A binder for the bacterial ribonuclease VapC faces a chemically mixed site, where hydrophobic side chains lie among charged groups and exposed backbone. It must cover the greasy parts without burying polar atoms that have no partner. The binding outcomes that follow, like the structures, come from computation rather than measurement.

Target sequence: MASALIDASALVAMFGLGQPHGERYRDLLELAGLERWVLSTTWPCVVEASYLLEPPQRFDMLNWLGEGAVAVFPFGQEALLEFVPLMRRYTERPRTEMDLADASLYWLAVDTGITRIMTLDKRDFSRYRLPDGRAFEIL

Starting design, a 71-residue minibinder: SDDDEEDEEEIRENVREAENFLNYFKKHGSPDSAQALRVVIRTFEEFNEEYGDEELEELIEELREILEELE

Computed backbone of the complex, before any changes:
């Protein structure tokens, strides 16, 4: 097991107080450290998680990320032209929406080949299909 | 032994992952991605401290070369 993506919901579960599944994700992080997984996310996921966490836990997450625990991937402005059609495809109002953070992770998965993901949004990520037909493997 | 087979499978998986990251950074590398690349390199270096696999070491070296170009 060499790589996994992390979305905003998993970051919130790892760092937030009273989070359902928090212990499970902290155990996965410990395993990832022992087995030397490359953990990856995108800046929209970090921003969303930061917004959702309360200040003490937000600071803990930001320090942990700043120490290099996760590879945080940027993208160029032009990638937005790829994100919007993708987001339209997977948004079925009012029931479901692919947001910017999800689109950025989908984009990263396509170009890195990483399909293993830590997320609490099982319904959303189980719907997505990469262009080659692969599905996300939700941890 | 079972331990040797498990280690070899883990090493080959890391080689495939390193190849995938190498292809990614060849395509998308920019100065803004240098820190992400440093995290990737460090993680593979820490893995390979235990195993010393030569194919993985060569891929890590290629990743380091890209990092130098981004700086």
């Amino acid at each position: 097991m060499a790589s996994a993506l992390i979305d905003a919901s998993a970051l919130v579960a790892m760092f937030g107080l009273g989070q359902p599944h928090g212990e499970r994700y902290r155990d996965l992080l410990e395993l990832a450290g022992l087995e030397r997984w490359v953990l990856s996310t995108t800046w929209p996921c970090v921003v969303e998680a930061s917004y959702l966490l309360e200040p003490p836990q937000r600071f803990d997450m930001l320090n942990w990320l700043g120490e290099g625990a996760v590879a945080v991937f940027p993208f160029g402005q032009e990638a937005l032209l790829e994100f919007v059609p993708l987001m339209r495809r997977y948004t079925e109002r009012p029931r479901t929406e692919m947001d910017l953070a999800d689109a950025s992770l989908y984009w990263l998965a396509v170009d890195t080949g990483i399909t293993r993901i830590m997320t609490l949004d099982k319904r959303d990520f189980s719907r997505y299909r990469l262009p080659d037909g692969r599905a996300f493997e939700i941890l | 032994s079972d331990d040797d087979e498990e280690d070899e499978e883990e090493i080959r998986e890391n080689v495939r992952e390193a190849e995938n990251f190498l292809n990614y950074f060849k395509k998308h590398g920019s100065p803004d991605s240098a820190q992400a690349l440093r995290v990737v390199i460090r993680t593979f270096e820490e893995f390979n401290e235990e195993y010393g696999d030569e194919e993985l070491e060569e891929l890590i070296e290629e990743l380091r070369e890209i990092l130098e170009e981004l700086e």

This design meets the target through its helices 1 and 2 and serves as the initial baseline. Every edit is to the binder, and edits carry forward only when a candidate is predicted to improve on the baseline.

## Candidate 1

Glu10→Ala + Asn20→Gly + Val39→Thr leaves predicted binding about level. Ala10 removes a like charge near target Glu35, while the more polar Thr39 keeps target Ala71 but loses Gly68. Gains and losses may cancel.

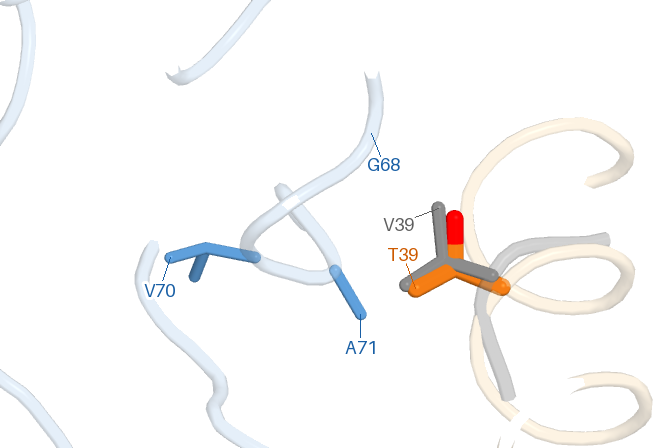
Val39→Thr near target Gly68, Val70 and Ala71, with the old side chain gray, the new one orange and target residues blue. Throughout, dashed lines are the polar contacts of just the one model drawn; the discussion ignores those that don't recur across predictions.

## Candidate 2

Tyr24→Leu + Ala36→Tyr is predicted to diminish binding sharply. No reliable pose emerges. On helix 1, Tyr24 had spanned target Phe73, Trp107, Leu108, Asp111 and Thr112; leucine may underfill that space. On helix 2, tyrosine may be too large where Ala36 touched target Phe73.

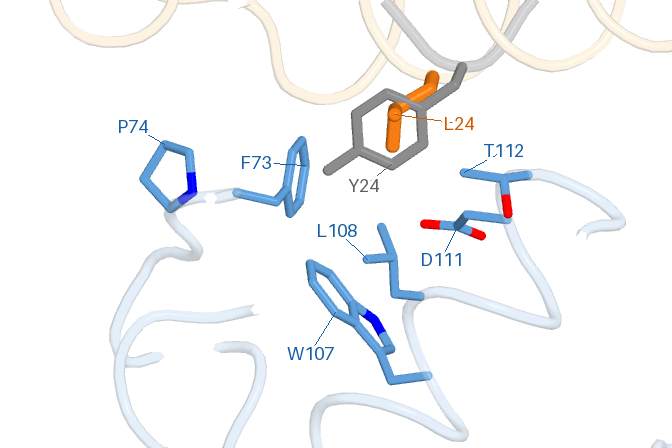
Tyr24→Leu beside target Phe73, Trp107, Leu108 and Asp111.

## Candidate 3

With Phe21→Asp + Ser33→Gln, the modelled interaction gets much weaker. Its geometry becomes uncertain. Phe21 had nestled among target Val38, Phe73, Thr112 and Ile114, a largely hydrophobic pocket where a carboxylate is probably costly. Replacing Ser33, next to target Pro74, could also contribute.

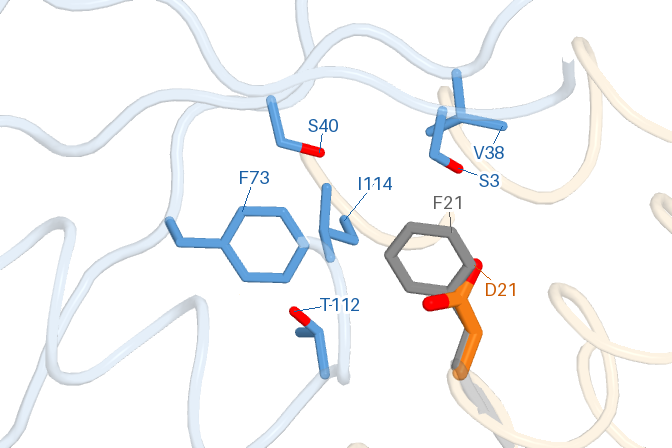
Phe21→Asp laid onto the baseline pose, near target Val38, Phe73, Thr112 and Ile114.

## Candidate 4

Arg42→Tyr + Glu46→Arg + Phe47→Leu greatly diminishes predicted binding. Leu47 still touches target Arg36, but Tyr42 loses a hydrogen bond to the backbone of target Gly68. Arg46 turns a salt bridge with target Arg36 into a meeting of positive charges, a plausible penalty.

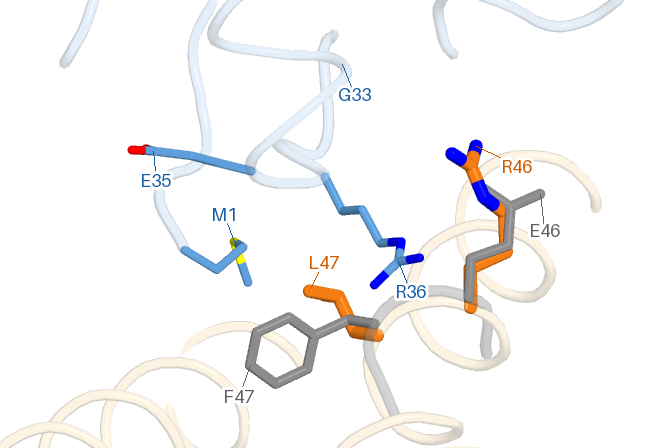
Phe47→Leu and Glu46→Arg near target Met1, Glu35 and Arg36.

## Candidate 5

The modelled interaction gets weaker with Glu13→Asp + Tyr24→Phe + Thr43→Asn. Phe24 keeps the tyrosine's neighbours, but the shorter Asp13 no longer bonds to the backbone of target Met1. Binder residues 43 and 46 both lose target Arg36, which pairs with binder Glu50 instead.

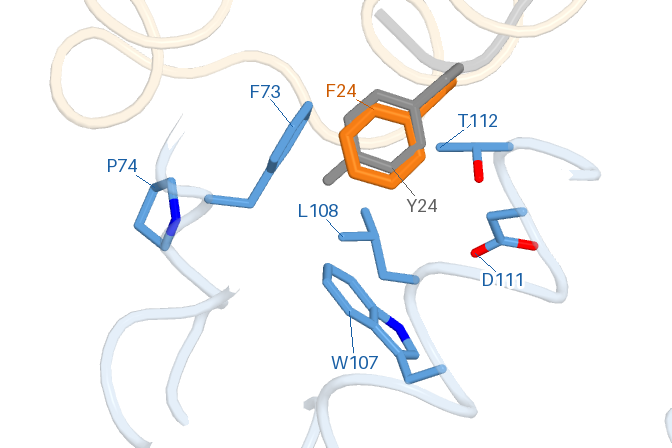
Tyr24→Phe beside target Phe73, Trp107, Leu108 and Asp111.

## Candidate 6

Tyr24→Leu + Asp32→Phe brings a steep fall in predicted binding. The binder cannot be placed reliably. Asp32 had touched target Pro74, and a ring may fit poorly there, but a repeated setback with Leu24 casts suspicion on the loss of Tyr24.

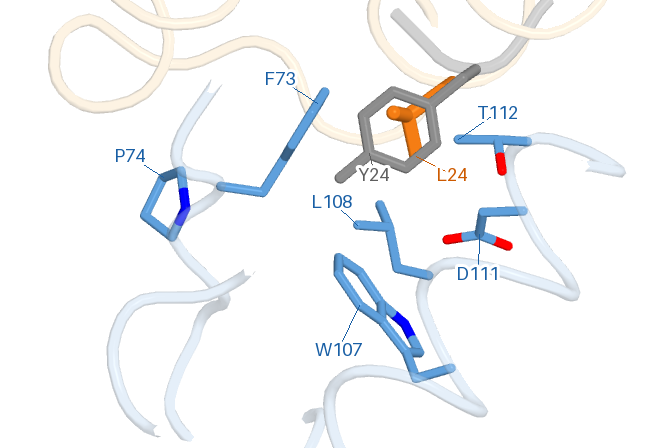
Tyr24→Leu near target Phe73, Pro74, Trp107 and Leu108.

## Candidate 7

For Phe21→Tyr + His28→Tyr, the modelled interaction gets far weaker. Tyr21 keeps its pocket and adds hydrogen bonds to target Ser3 and Ser40. Tyr28 still bonds to target Asp111 and also reaches Trp107. These favorable-looking contacts do not explain the result.

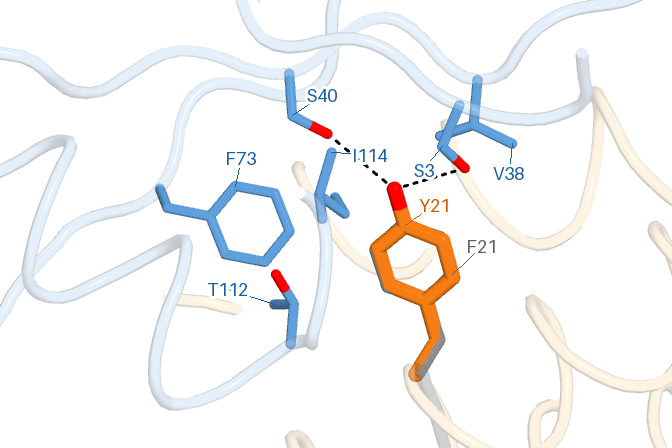
Phe21→Tyr among target Ser3, Val38, Ser40 and Phe73.

## Candidate 8

Asp32→Gln + Arg42→Gln + Phe47→Arg makes little difference to predicted binding. Gln32 stays against target Pro74. Gln42 gives up the bond to target Gly68, while Arg47 finds the backbone of target Ala2 and Arg36, possibly compensating.

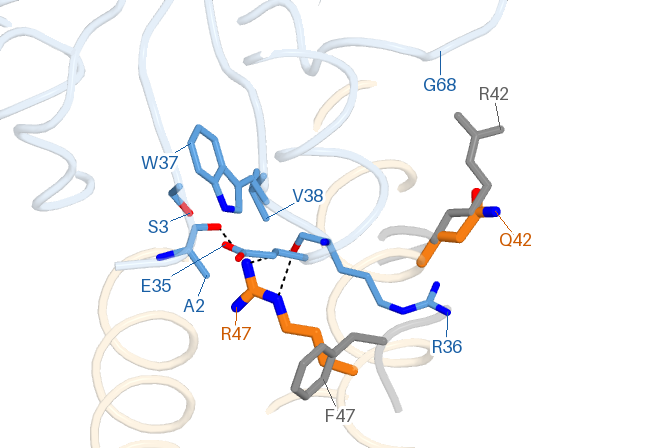
Phe47→Arg and Arg42→Gln near target Ala2, Arg36 and Gly68.

## Candidate 9

With Glu17→Asp + Phe44→Ile, the modelled interaction holds steady. Asp17 loses contact with target Ala2 but bonds to the backbone of target Ser3 as well as its side chain. Ile44 only grazes target Val38, which the phenylalanine had rested against.

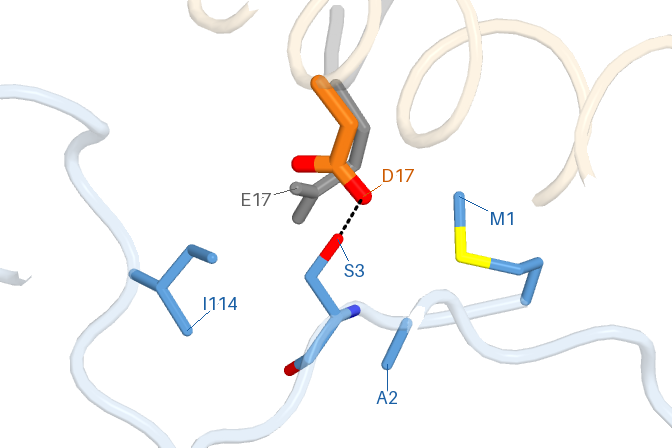
Glu17→Asp near target Met1, Ala2, Ser3 and Ile114.

## Candidate 10

Glu17→Asp + Phe21→Tyr is predicted to diminish binding. Asp17 engages target Ser3 and forms a salt bridge with target Arg116. Tyr21 bonds to target Ser40 but loses Ile114, so the polar gains may come at the expense of packing.

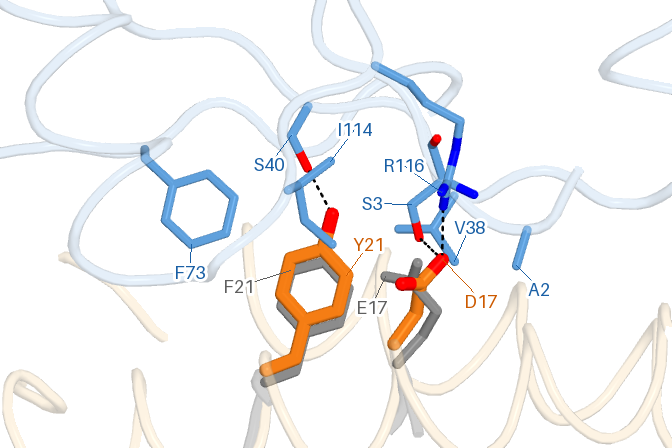
Phe21→Tyr and Glu17→Asp near target Ser3, Ser40, Ile114 and Arg116.

## Candidate 11

Phe25→Tyr + Arg42→Asn makes the modelled interaction much weaker. No dependable pose remains. Phe25 had lain against target Phe73, where a hydroxyl may lack room or a partner. Candidate 8 tolerated losing Arg42, which points tentatively to Tyr25.

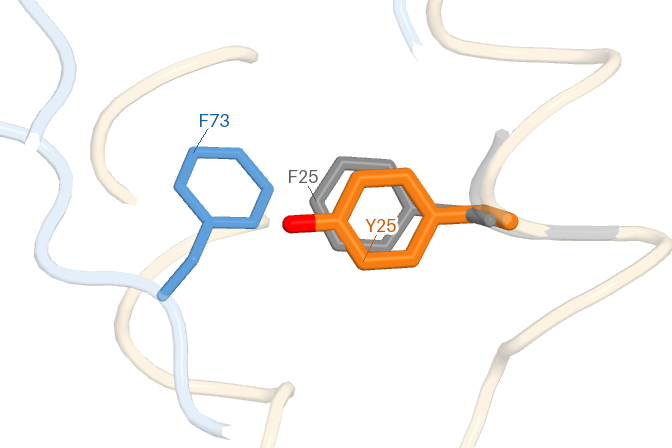
Phe25→Tyr beside target Phe73.

## Candidate 12

Glu17→Asp + Asn20→Gly is predicted to boost binding, and becomes the baseline. Asp17 bonds to both the side chain and backbone of target Ser3 and pairs with target Arg116. Gly20 makes little contact, but binder Asn23 gains a bond to the backbone of target Asp111. Removing a side chain may let helix 1 settle more comfortably, though neither edit is tested alone.

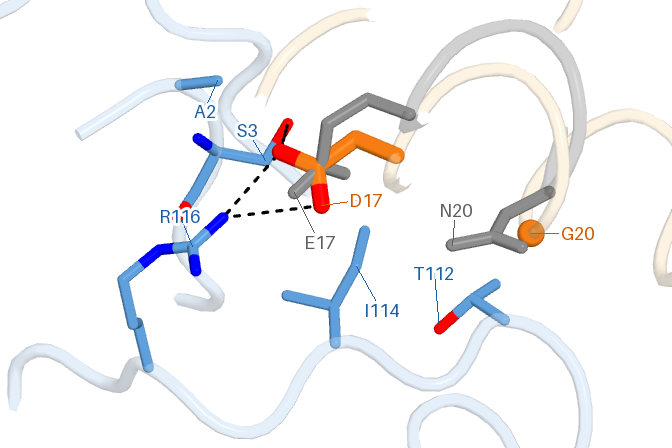
Glu17→Asp and Asn20→Gly near target Ser3, Thr112, Ile114 and Arg116.

## Candidate 13

The modelled interaction gets far weaker with Glu10→Ala + Ala36→Trp. Trp36 reaches beyond target Phe73 to Val38, Val70 and Ala71, but the pose shifts, breaking backbone bonds to target Met1 and Asp111. Since candidate 1 tolerated Ala10, the bulky indole is the likelier cause.

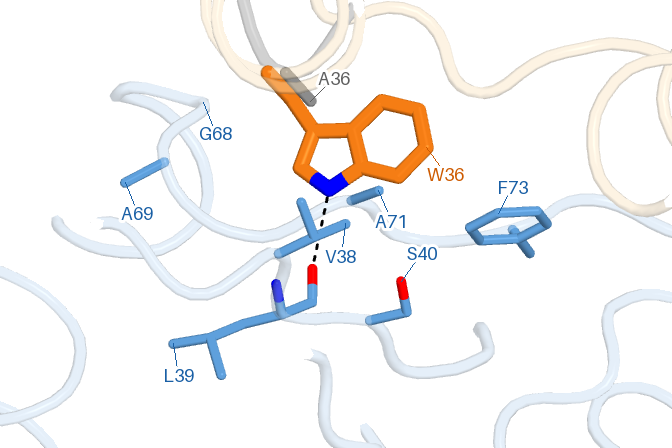
Ala36→Trp near target Val38, Ala71 and Phe73, with the old binder laid onto the new pose.

## Candidate 14

Glu13→Arg + Phe21→Leu + Ala36→Val is predicted to diminish binding heavily. Arg13 trades the bond to target Met1 for a like charge near target Arg116. Leu21 falls short of target Val38, and Val36 adds bulk against target Ala71, Val72 and Phe73. Any of these could contribute.

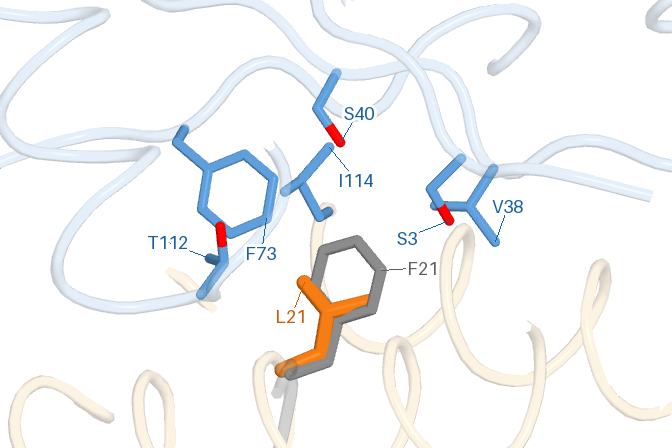
Phe21→Leu among target Val38, Phe73, Thr112 and Ile114.

## Candidate 15

With Gly20→Pro + Phe44→Ile, the modelled interaction gets weaker. Pro20 touches target Thr112, and Ile44 moves from target Val38 to Met1. Binder Glu13 and Asp17 lose their bonds to the target backbone, perhaps because proline, lacking an amide hydrogen, distorts helix 1.

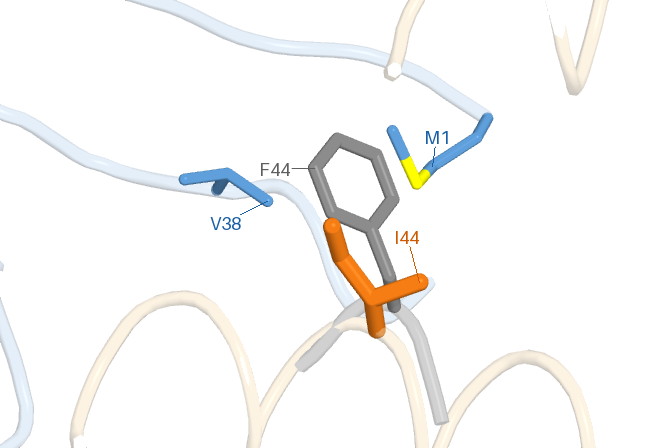
Phe44→Ile near target Met1 and Val38.

## Candidate 16

Predicted binding drops steeply with Asp17→His + Ser33→Pro. The model yields no trustworthy pose. Histidine removes the carboxylate that joined target Ser3 and Arg116, while proline may disturb helix 2 beside target Pro74.

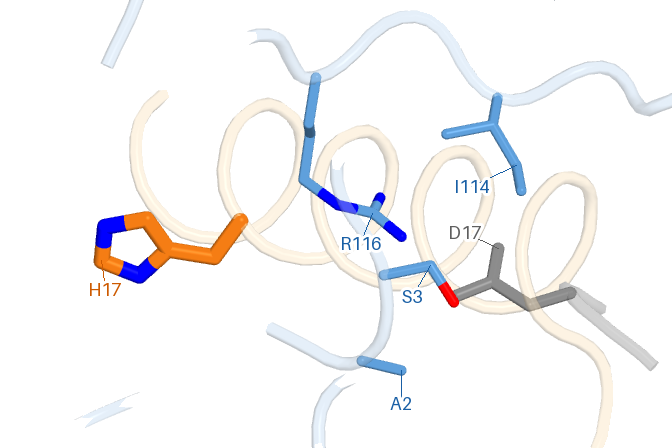
Asp17→His laid onto the baseline pose, near target Ala2, Ser3, Ile114 and Arg116.

## Candidate 17

Asn23→His + Tyr24→Val + Phe47→Glu leaves the modelled interaction much weaker. His23 loses the backbone bond to target Asp111, and the small Val24 cannot reach target Trp107 or Leu108. A new salt bridge from Glu47 to target Arg36 apparently fails to compensate.

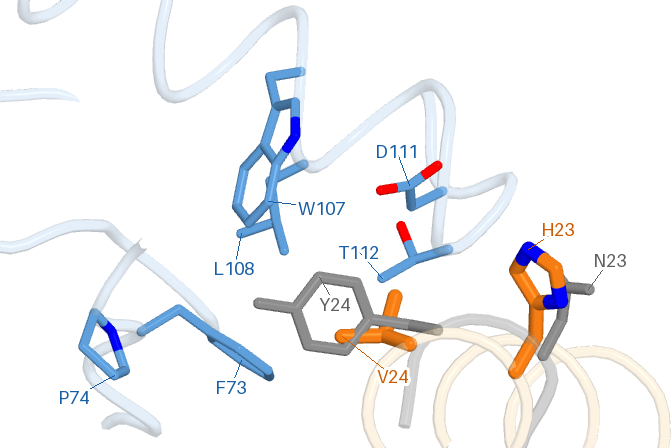
Tyr24→Val and Asn23→His near target Phe73, Trp107, Leu108 and Asp111.

## Candidate 18

Glu13→Arg + Tyr24→Phe leaves predicted binding essentially unchanged. Arg13 merely brushes target Met1, so the former hydrogen bond seems dispensable. Phe24 preserves the tyrosine's packing, suggesting that the ring matters more than its hydroxyl.

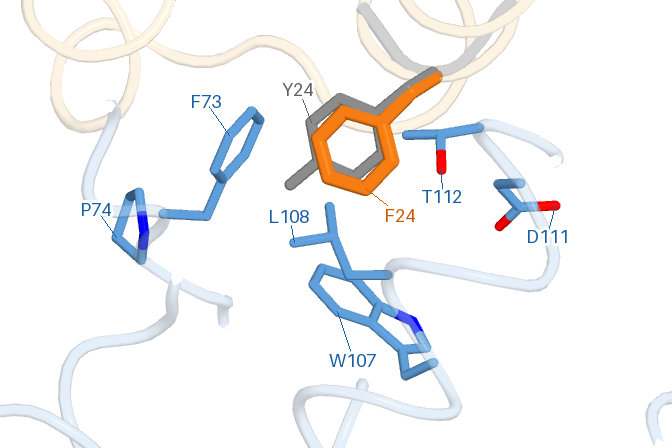
Tyr24→Phe among target Phe73, Trp107, Leu108 and Thr112.

## Candidate 19

With Glu10→Lys + Phe21→Tyr + Val39→Ile, the modelled interaction gets stronger, and all three edits are kept. Lys10 converts the repulsion with target Glu35 into a salt bridge. Ile39 adds target Val70 to its contacts with Gly68 and Ala71. Tyr21 bonds to target Ser40 while keeping its whole pocket. Because Tyr21 also appeared in candidates predicted to be weaker, its own contribution remains uncertain.

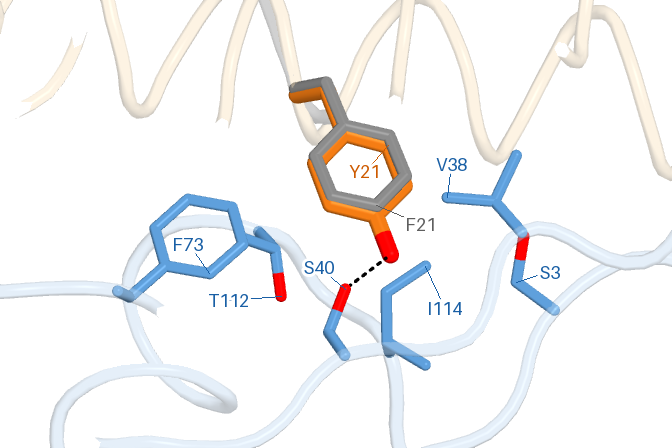
Phe21→Tyr beside target Val38, Ser40, Phe73 and Ile114.

## The final design

Candidate 19 is the best overall, with a confidently modelled interface and far stronger predicted binding than the start. It carries Glu10→Lys + Glu17→Asp + Asn20→Gly + Phe21→Tyr + Val39→Ile.

Final sequence: SDDDEEDEEKIRENVRDAEGYLNYFKKHGSPDSAQALRIVIRTFEEFNEEYGDEELEELIEELREILEELE

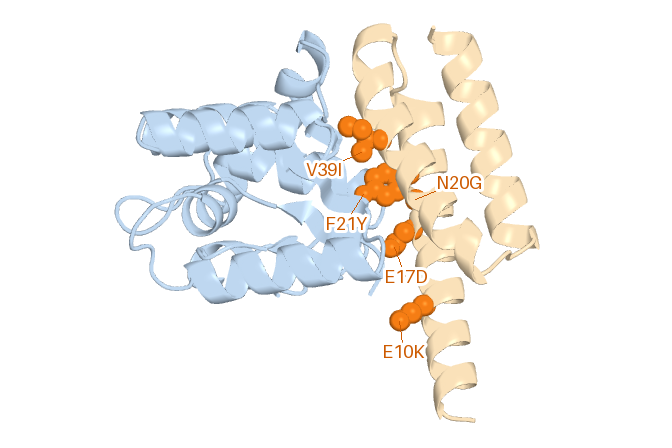
The final complex, with the target pale blue, the binder pale orange and side chains that differ from the start as orange spheres.

## What this target wants

The predictions favor an aromatic core on binder helix 1. Position 21 suits phenylalanine or, in some settings, tyrosine against target Val38, Phe73 and Ile114. Position 24 suits either ring, reaching target Trp107 and Leu108, and Phe25 helps cover target Phe73. On helix 2, they favor a small alanine at 36 and a branched hydrophobic residue at 39.

Around this core, the favored design matches charges: binder Lys10 with target Glu35, binder Asp17 with target Arg116 and Ser3, and binder Glu46 with target Arg36. Glycine at binder position 20 accompanies these, and binder Asn23 and His28 hold target Asp111.

The predictions argue against non-aromatic residues at binder positions 21 and 24, bulk at 36, positive charge at 46, and proline in the contacting helices. Because edits always came in groups, these preferences are inferences, and extra contacts alone do not guarantee stronger predicted binding.